User: The target is a Uma2 family endonuclease from Acidobacteriota.

Target sequence: MVITQSFVTEEELLHMPDDGYRYELIEGELRQMVPTGFDHGRYTGKLHGLLMIHVLAHKLGDVLAAETGFVIARTPDGRATVRAADIAFVARGRVPADADTTKYLELAPDLVAETLSPSDTAVEVEEKIPSWLKAGVRLALTLNPASRSVTLYRSLTDITRLTDKDELDLSDAVPGFRCRVSEIFD

Starting minibinder: MRRESYERLSREEREELREFLRRNWARLIEALGEDVPPLDTEEEAEEFFDWLRRNAPEFYRGLFR

Structure prediction before any mutation:
């Protein structure tokens, strides 16, 4: 008798029936995401809106939401890691013209943003941000509604914390984009 | 798990979103053009978001998480 170790592929994840939950794939293992509350959605939506307005006005690329996953890593035996950020930006020209955009793209966004919820632990954040940066994300950030702050990661050793009175400058990843932090949290 | 639409928001949520968009109206017009329908009143919202759904669907979806 042969016992076959099975894992979930990104194609299988893509075609899973909608049961009302979002899932990620970590080295072939399915991980169900915890639902978030209203404040998470409202602040995520405000940053997304500000980014989309800017990106559309200047034709800079695509701003994507949490339903969009990216294949960011594979094990040597081919097991995929698929993550989705609350907000992602992919610069114009990085999606090939002939790509099947109905599937998960195998690329890291230029920018990702993650809005923290009360259920997030420091350990969970410390695992997710490094994985995005390792995949090649140029700029990662977290929104913290409880403290009305933004933490900006250019790398694991280049970290800036911003509060209500500060300007958020994402121009390293999104050309020309700046907003006041208060515009996200007001 | 909010990923739906303007119609599924509460009244308070709708007003907050409309206020956000009005606050950014000049930027919005620069991004989408001057054909954008008005959004001064709740009654105008249905036409505005229908227009947005047809003409800027990714922007529309991103507003609702």
């Amino acid at each position: 008798m042969v016992i076959t170790q099975s894992f979930v592929t990104e194609e299988e994840l893509l075609h899973m029936p909608d049961d009302g939950y979002r899932y990620e794939l970590i080295e072939g293992e399915l991980r169900q995401m915890v639902p978030t509350g209203f404040d998470h959605g409202r602040y995520t939506g405000k940053l997304h809106g500000l980014l989309m307005i800017h990106v559309l006005a200047h034709k800079l690329g695509d701003v994507l939401a949490a339903e969009t996953g990216f294949v960011i890593a594979r094990t040597p035996d081919g097991r995929a890691t698929v993550r989705a950020a609350d907000i992602a930006f992919v610069a114009r020209g990085r999606v090939p013209a002939d790509a099947d955009t109905t599937k998960y793209l195998e690329l890291a966004p230029d920018l990702v943003a993650e809005t923290l919820s009360p259920s997030d632990t420091a350990v969970e954040v410390e695992e997710k941000i490094p994985s995005w940066l390792k995949a090649g994300v140029r700029l990662a950030l977290t929104l913290n509604p409880a403290s009305r702050s933004v933490t900006l990661y250019r790398s694991l050793t280049d970290i800036t914390r911003l509060t209500d009175k500060d300007e958020l400058d994402l121009s390293d990843a999104v050309p020309g984009f700046r907003c006041r932090v208060s515009e996200i949290f007001d | 798990m909010r990923r739906e639409s303007y119609e599924r928001l509460s009244r308070e949520e709708r007003e907050e979103l409309r206020e956000f968009l009005r606050r950014n109206w000049a930027r919005l017009i620069e991004a989408l053009g001057e054909d954008v329908p008005p959004l001064d009143t709740e009654e105008e919202a249905e036409e505005f978001f229908d227009w947005l759904r047809r003409n800027a669907p990714e922007f529309y979806r991103g507003l609702f998480r």

Model: All structures and binding effects discussed here are computed rather than measured.

User: What does Arg65Gly do at the binder's C-terminus?

Model: The starting design cannot be placed reliably, so Arg65 has no known partners. The substitution is predicted to be strongly advantageous, and this design becomes the reference. Gly65 grazes the target's Gly41, Thr44 and Gly45. Dropping a long side chain probably lets the terminus lie against this glycine-rich helix.

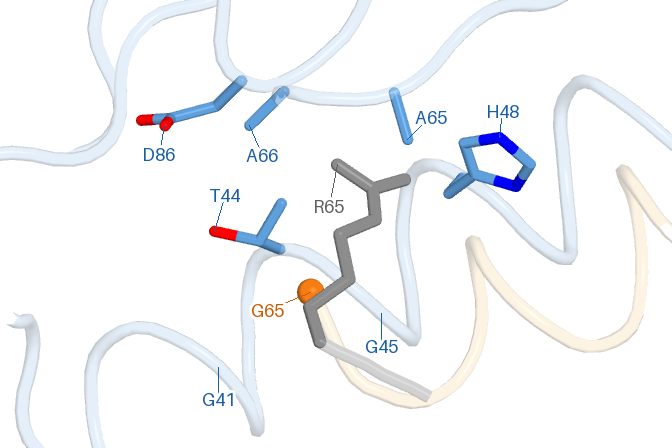
Arg65Gly near target Gly41, Thr44 and Gly45, with the old side chain gray, the new residue orange and the target blue. Dashes in these pictures mark polar contacts in a single prediction; only those that persist from model to model count as bonds in the text.

User: What about Arg27Ile/Leu28Val/Phe59Ile?

Model: Arg27 brushes target Leu50 and Ile53, Leu28 brushes Ile53, and Phe59 rests on Met52 and Ile53. The combination is predicted to be very damaging, leaving no dependable binding mode. Three beta-branched residues may strain the binder's helices, but their effects cannot be separated.

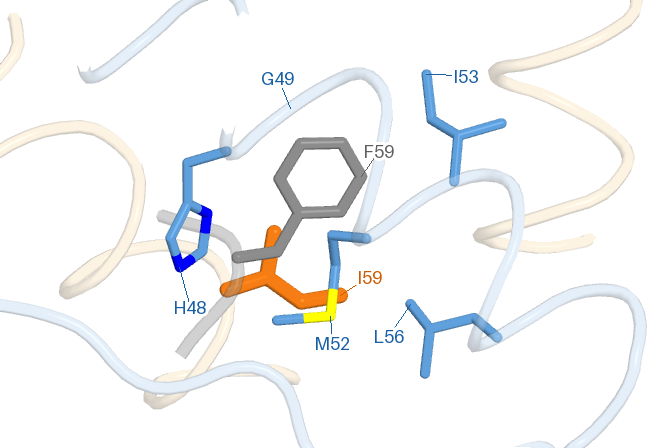
Phe59Ile, overlaid on the earlier pose, near target Met52 and Ile53.

User: And Asn24Gln?

Model: Asn24, in the binder's first helix, lightly contacts target Leu50, Ile53 and Glu183. This is predicted to be advantageous and gives a new reference. Gln24 settles against Leu50 and Ile53, likely because its extra methylene reaches these hydrophobic residues better. Binder Arg3 also gains contact with target Phe38.

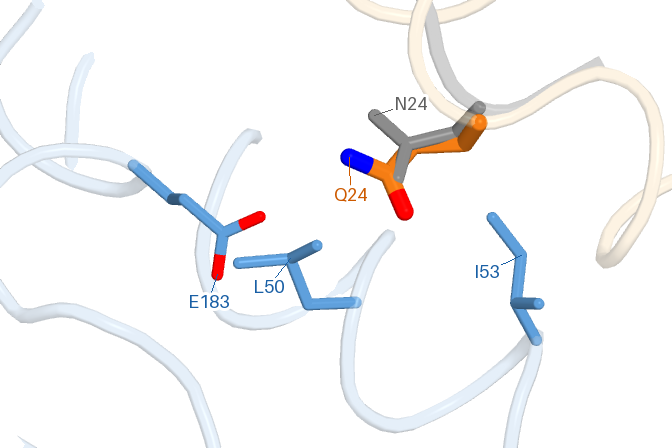
Asn24Gln beside target Leu50, Ile53 and Glu183.

User: How does Phe20Leu/Phe59Ala/Phe64Val fare?

Model: Phe20 lies against target Lys46 and Leu50, Phe59 against Met52 and Ile53, and Phe64 skims Gly41. Replacing all three is predicted to be severely damaging, and the placement becomes uncertain. Together they probably surrender too much hydrophobic surface.

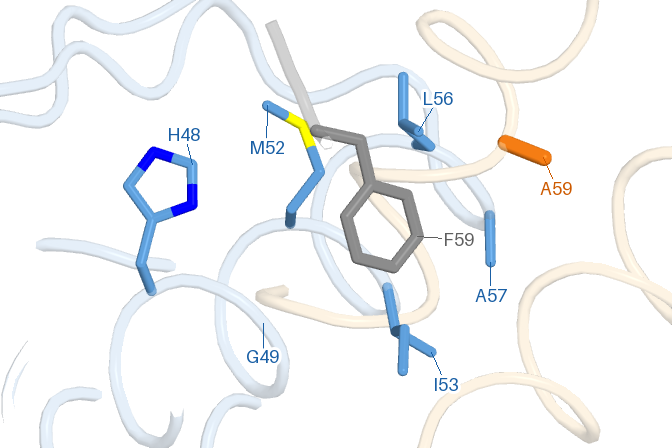
Phe59Ala, overlaid on the earlier pose, near target Met52 and Ile53.

User: What happens with Phe59Tyr?

Model: Phe59 meets target Met52 and Ile53 from the binder's third helix. Adding a hydroxyl is predicted to be very damaging. Tyr59 keeps both partners and adds Gly49, while binder Gln24 loses its hold on Ile53. Contacts alone don't explain the drop; the polar tip may suit this greasy patch poorly.

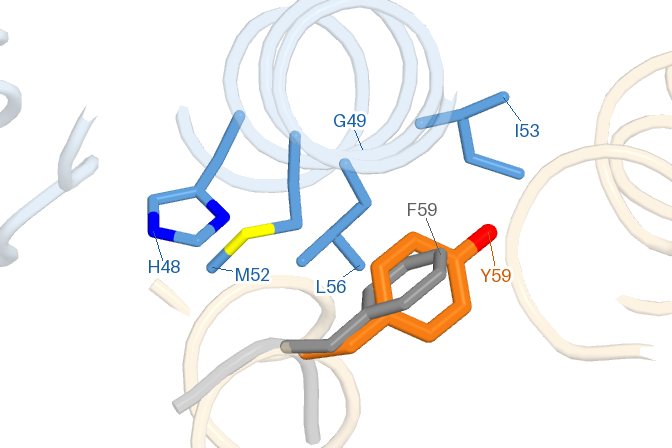
Phe59Tyr beside target Gly49, Met52 and Ile53.

User: And Met1Asp/Leu32Pro/Phe59Val?

Model: Met1 grazes target Phe38, Leu32 grazes Leu56, and Phe59 sits on Met52 and Ile53. The set is predicted to be highly damaging, with no reliable docking. Proline could disrupt the first helix and valine may underfill the site, though neither is tested alone.

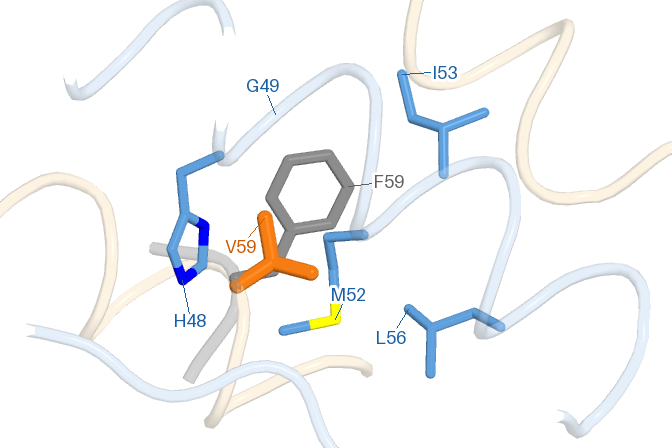
Phe59Val, overlaid on the earlier pose, near target Met52 and Ile53.

User: What does Gly62Gln do?

Model: Gly62, in the third helix, just reaches target Thr44, Gly45 and His48. Glutamine here is predicted to be severely damaging, and the binder loses its defined position. The helices probably approach too closely to admit a long side chain.

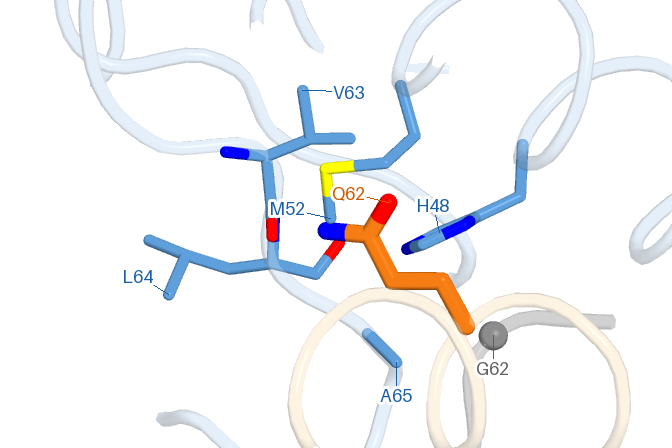
Gly62Gln, overlaid on the earlier pose, near target His48 and Met52.

User: And Gly62Glu?

Model: This replaces the same glycine facing target Thr44, Gly45 and His48. It too is predicted to be severely damaging, without a trustworthy pose. Since neutral and charged side chains fare alike, size is the likelier cause.

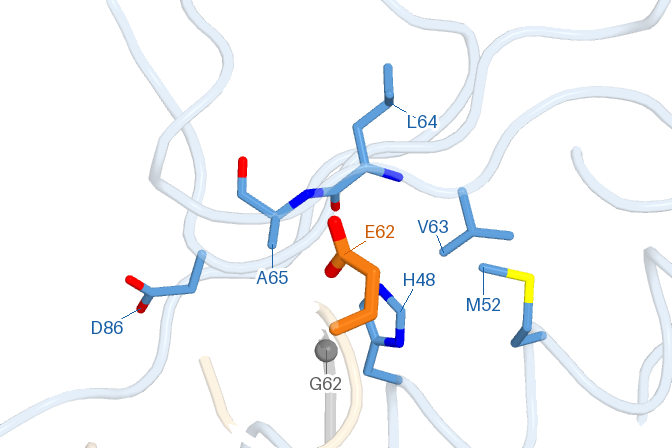
Gly62Glu, overlaid on the earlier pose, near target His48, Met52 and Asp86.

User: What about Arg8Gly/Glu16Asp/Phe59Leu?

Model: Arg8 has no lasting partner, Glu16 lies against and forms salt bridges with target Arg42 and Lys46, and Phe59 covers Met52 and Ile53. Together these are predicted to be advantageous, and all three enter the reference.

Asp16 keeps both salt bridges but packs only against Arg42. Leu59 contacts Gly49, Met52 and Ile53. Binder Leu28 now leans on Ile53 and Glu58 on Met52, while Arg3 eases off Arg42 and Gln24 off Ile53. Leucine, nonpolar and helix-friendly, may let its neighbors settle closer, but no single substitution can take the credit.

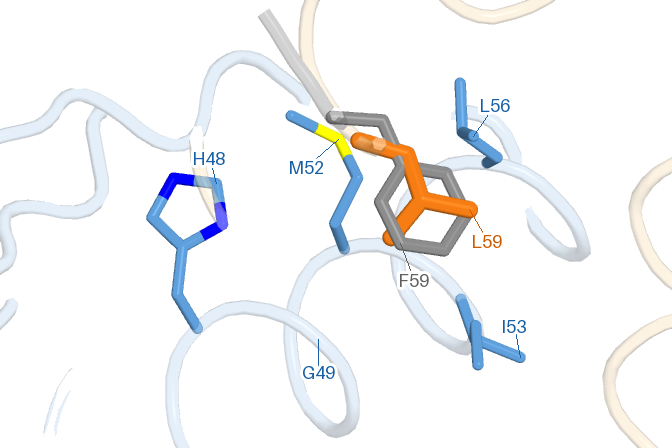
Phe59Leu beside target Gly49, Met52 and Ile53.

User: How does Arg23Ser/Leu63Tyr/Phe64Met compare?

Model: Arg23 hydrogen-bonds to the backbone of target Asp186, though it sits near the like-charged Lys46. Leu63 and Phe64 skim Gly41 and Gly45, and Leu63 also Gly49. The trio is predicted to be very damaging, and no clear pose emerges. Losing the hydrogen bond or crowding the glycines with tyrosine could contribute.

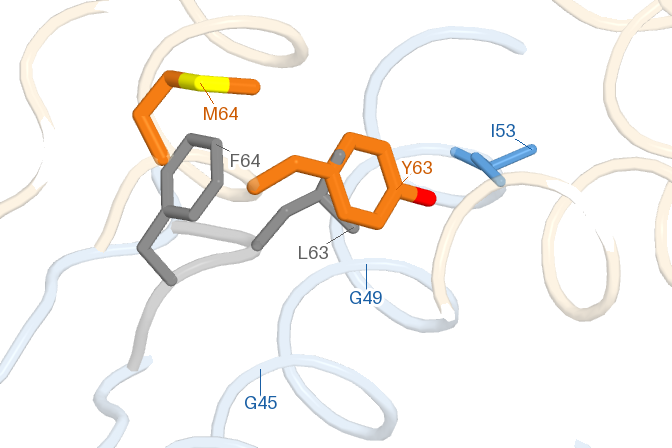
Leu63Tyr/Phe64Met near target Gly45, Gly49 and Ile53.

User: And Asp50Glu?

Model: Asp50, in the binder's second helix, makes no consistent target contact. The substitution is predicted to be tolerated, with essentially no change, and the reference stands. Glu50 likewise stays clear of the target.

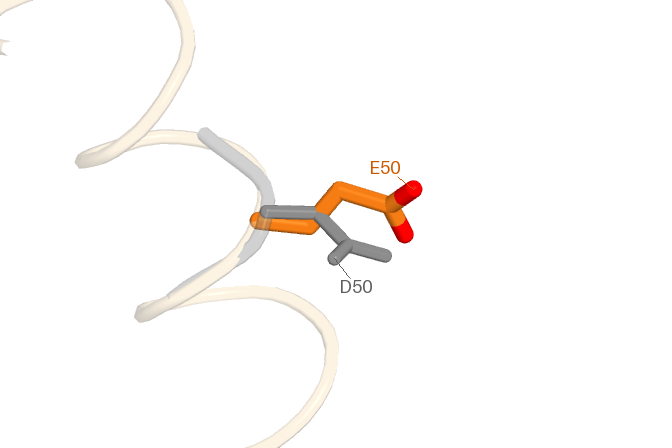
Asp50Glu, with no target residue close enough to show.

User: What about Arg53Glu?

Model: Binder Arg53, on that same helix, also lacks a steady partner. Reversing its charge is predicted to be tolerated, though without gain, so it isn't kept. Glu53 finds no partner either, presumably being too distant to matter.

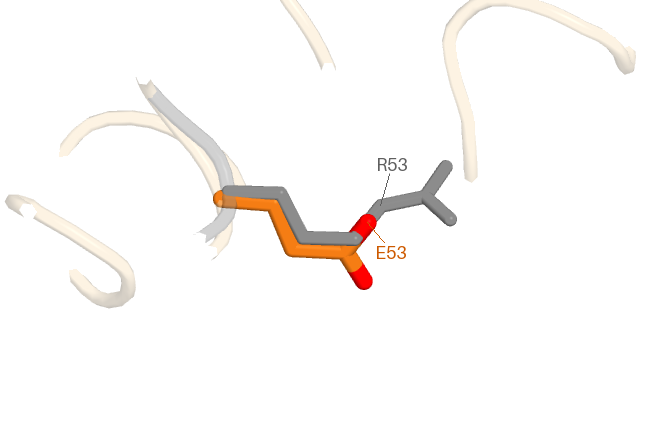
Arg53Glu, with no target residue within drawing range.

User: What does Leu28Met/Leu63His/Gly65Gln do?

Model: Leu28 rests on target Ile53, Leu63 grazes Gly41, Gly45 and Gly49, and Gly65 grazes Gly41, Thr44 and Gly45. This design is predicted to be very damaging. Met28 retains Ile53, but His63 loses Gly41, Gln65 only brushes Glu67, and binder Gln24 loses a hydrogen bond to Glu183. The more polar C-terminal end may sit less snugly on the target helix.

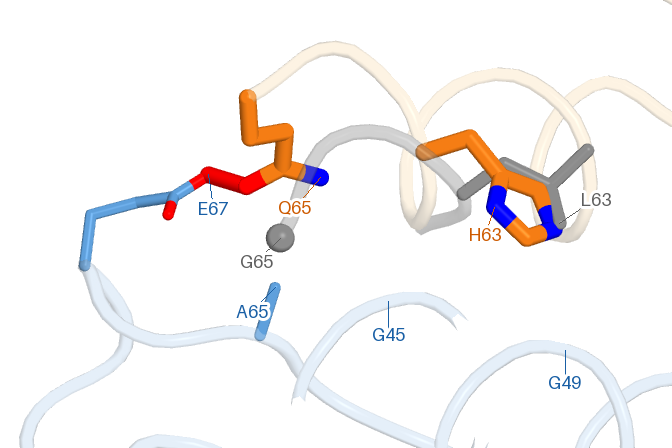
Gly65Gln/Leu63His near target Gly45, Gly49 and Glu67, with the old binder overlaid on the new pose.

User: And Gly65Arg?

Model: Gly65 lies lightly along target Gly41, Thr44 and Gly45. Restoring arginine is predicted to be damaging, although the binder still docks. Arg65 contacts target Thr44 and Ala65 and forms a salt bridge with Glu67, but approaches the positive Arg22. Repulsion and bulk may outweigh the new bridge.

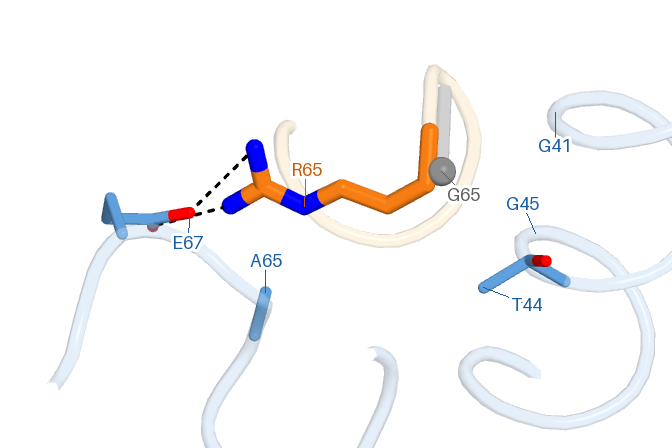
Gly65Arg beside target Thr44, Ala65 and Glu67.

User: How about Leu32Lys?

Model: Leu32, in the first helix, makes only glancing contact with target Leu56. Lysine is predicted to be highly damaging, leaving the placement unresolved. So light a contact hardly explains this; the leucine may also support the binder's own hydrophobic core.

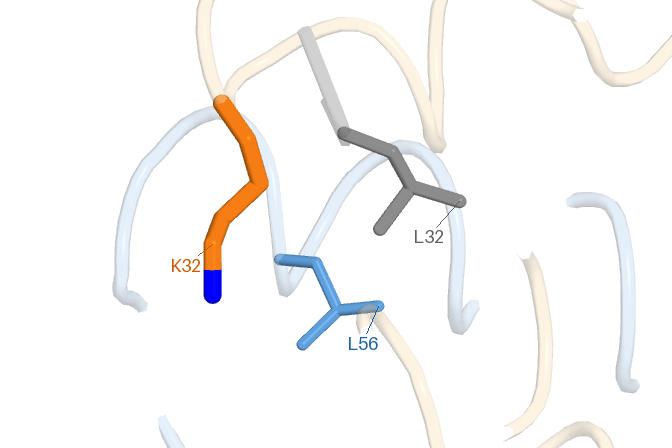
Leu32Lys, overlaid on the earlier pose, near target Leu56.

User: And Leu32Glu/Glu58Arg/Gly65Thr?

Model: Leu32 brushes target Leu56, Glu58 leans on Met52, and Gly65 skims Gly41, Thr44 and Gly45. These are predicted to be severely damaging, with no settled pose. That fits a need for nonpolar character at binder position 32 and minimal bulk at 65, without isolating either.

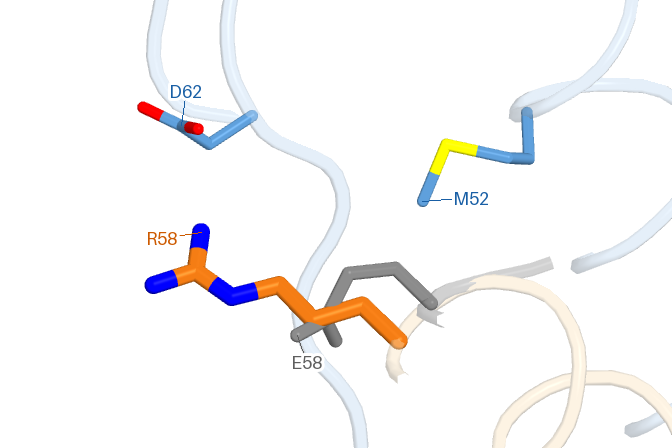
Glu58Arg, overlaid on the earlier pose, near target Met52 and Asp62.

User: What about Asp16Glu/Glu30Arg/Ala31His?

Model: Asp16 pairs with target Arg42 and Lys46, Glu30 grazes Ala57 and His58, and Ala31 nestles against Ile53 and Ala57. The combination is predicted to be very damaging, and docking becomes unreliable. Earlier references accommodate Glu16, so suspicion falls on the other two, particularly histidine crowding alanine's close fit.

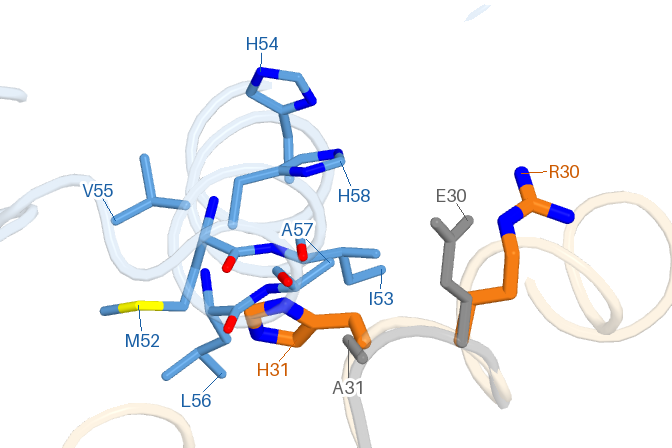
Ala31His/Glu30Arg, overlaid on the earlier pose, near target Ile53, Ala57 and His58.

User: And Glu4Asn?

Model: Glu4, in the binder's N-terminal loop, has no persistent target contact. Asparagine is predicted to be tolerated, leaving things about level and the reference unchanged. Asn4 also makes no steady contact, which likely explains the indifference.

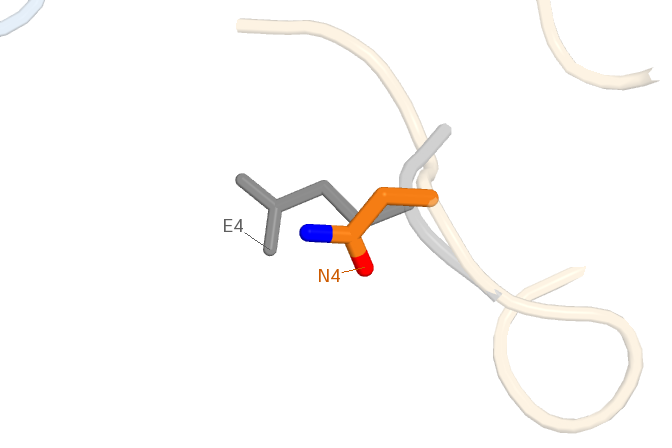
Glu4Asn, with no target residue near enough to appear.

User: Which design is best overall, and what does this target want?

Model: The best carries Arg8Gly/Glu16Asp/Asn24Gln/Phe59Leu/Arg65Gly. It is predicted to be strongly advantageous over the start, with a confidently modelled interface.

Final sequence: MRRESYEGLSREEREDLREFLRRQWARLIEALGEDVPPLDTEEEAEEFFDWLRRNAPELYRGLFG

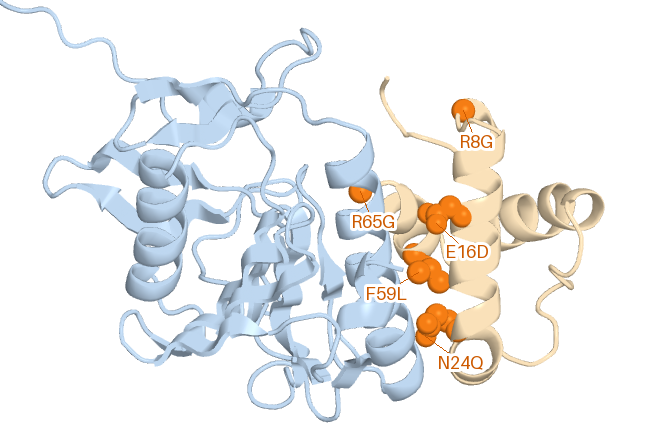
The final complex, with the target pale blue, the binder pale orange and side chains differing from the start as orange spheres.

The predictions favor nonpolar cover for the target's Gly49, Leu50, Met52, Ile53 and Ala57, supplied by binder Phe20, Leu28, Leu59 and the small Ala31, with Glu58 leaning on Met52. Polar contacts flank this patch. An acid at binder position 16 pairs with target Arg42 and Lys46, while Arg23 bonds to the target's Asp186 backbone. Binder Gln24, favored over asparagine, lies against target Leu50 and joins Arg27 in engaging Glu183. At one edge, binder Arg3 and Glu13 meet target Gly41 and Phe38, respectively.

The predictions also favor glycine at binder positions 62 and 65, facing target Thr44 and Gly45, and leucine at 32. They argue against long side chains at 62 or 65, lysine at 32 and tyrosine at 59. Isoleucine, valine and alanine at 59 appear only in damaging combinations, so the case against them is weaker. Binder positions 4, 50 and 53 accept the substitutions tried, with no predicted gain.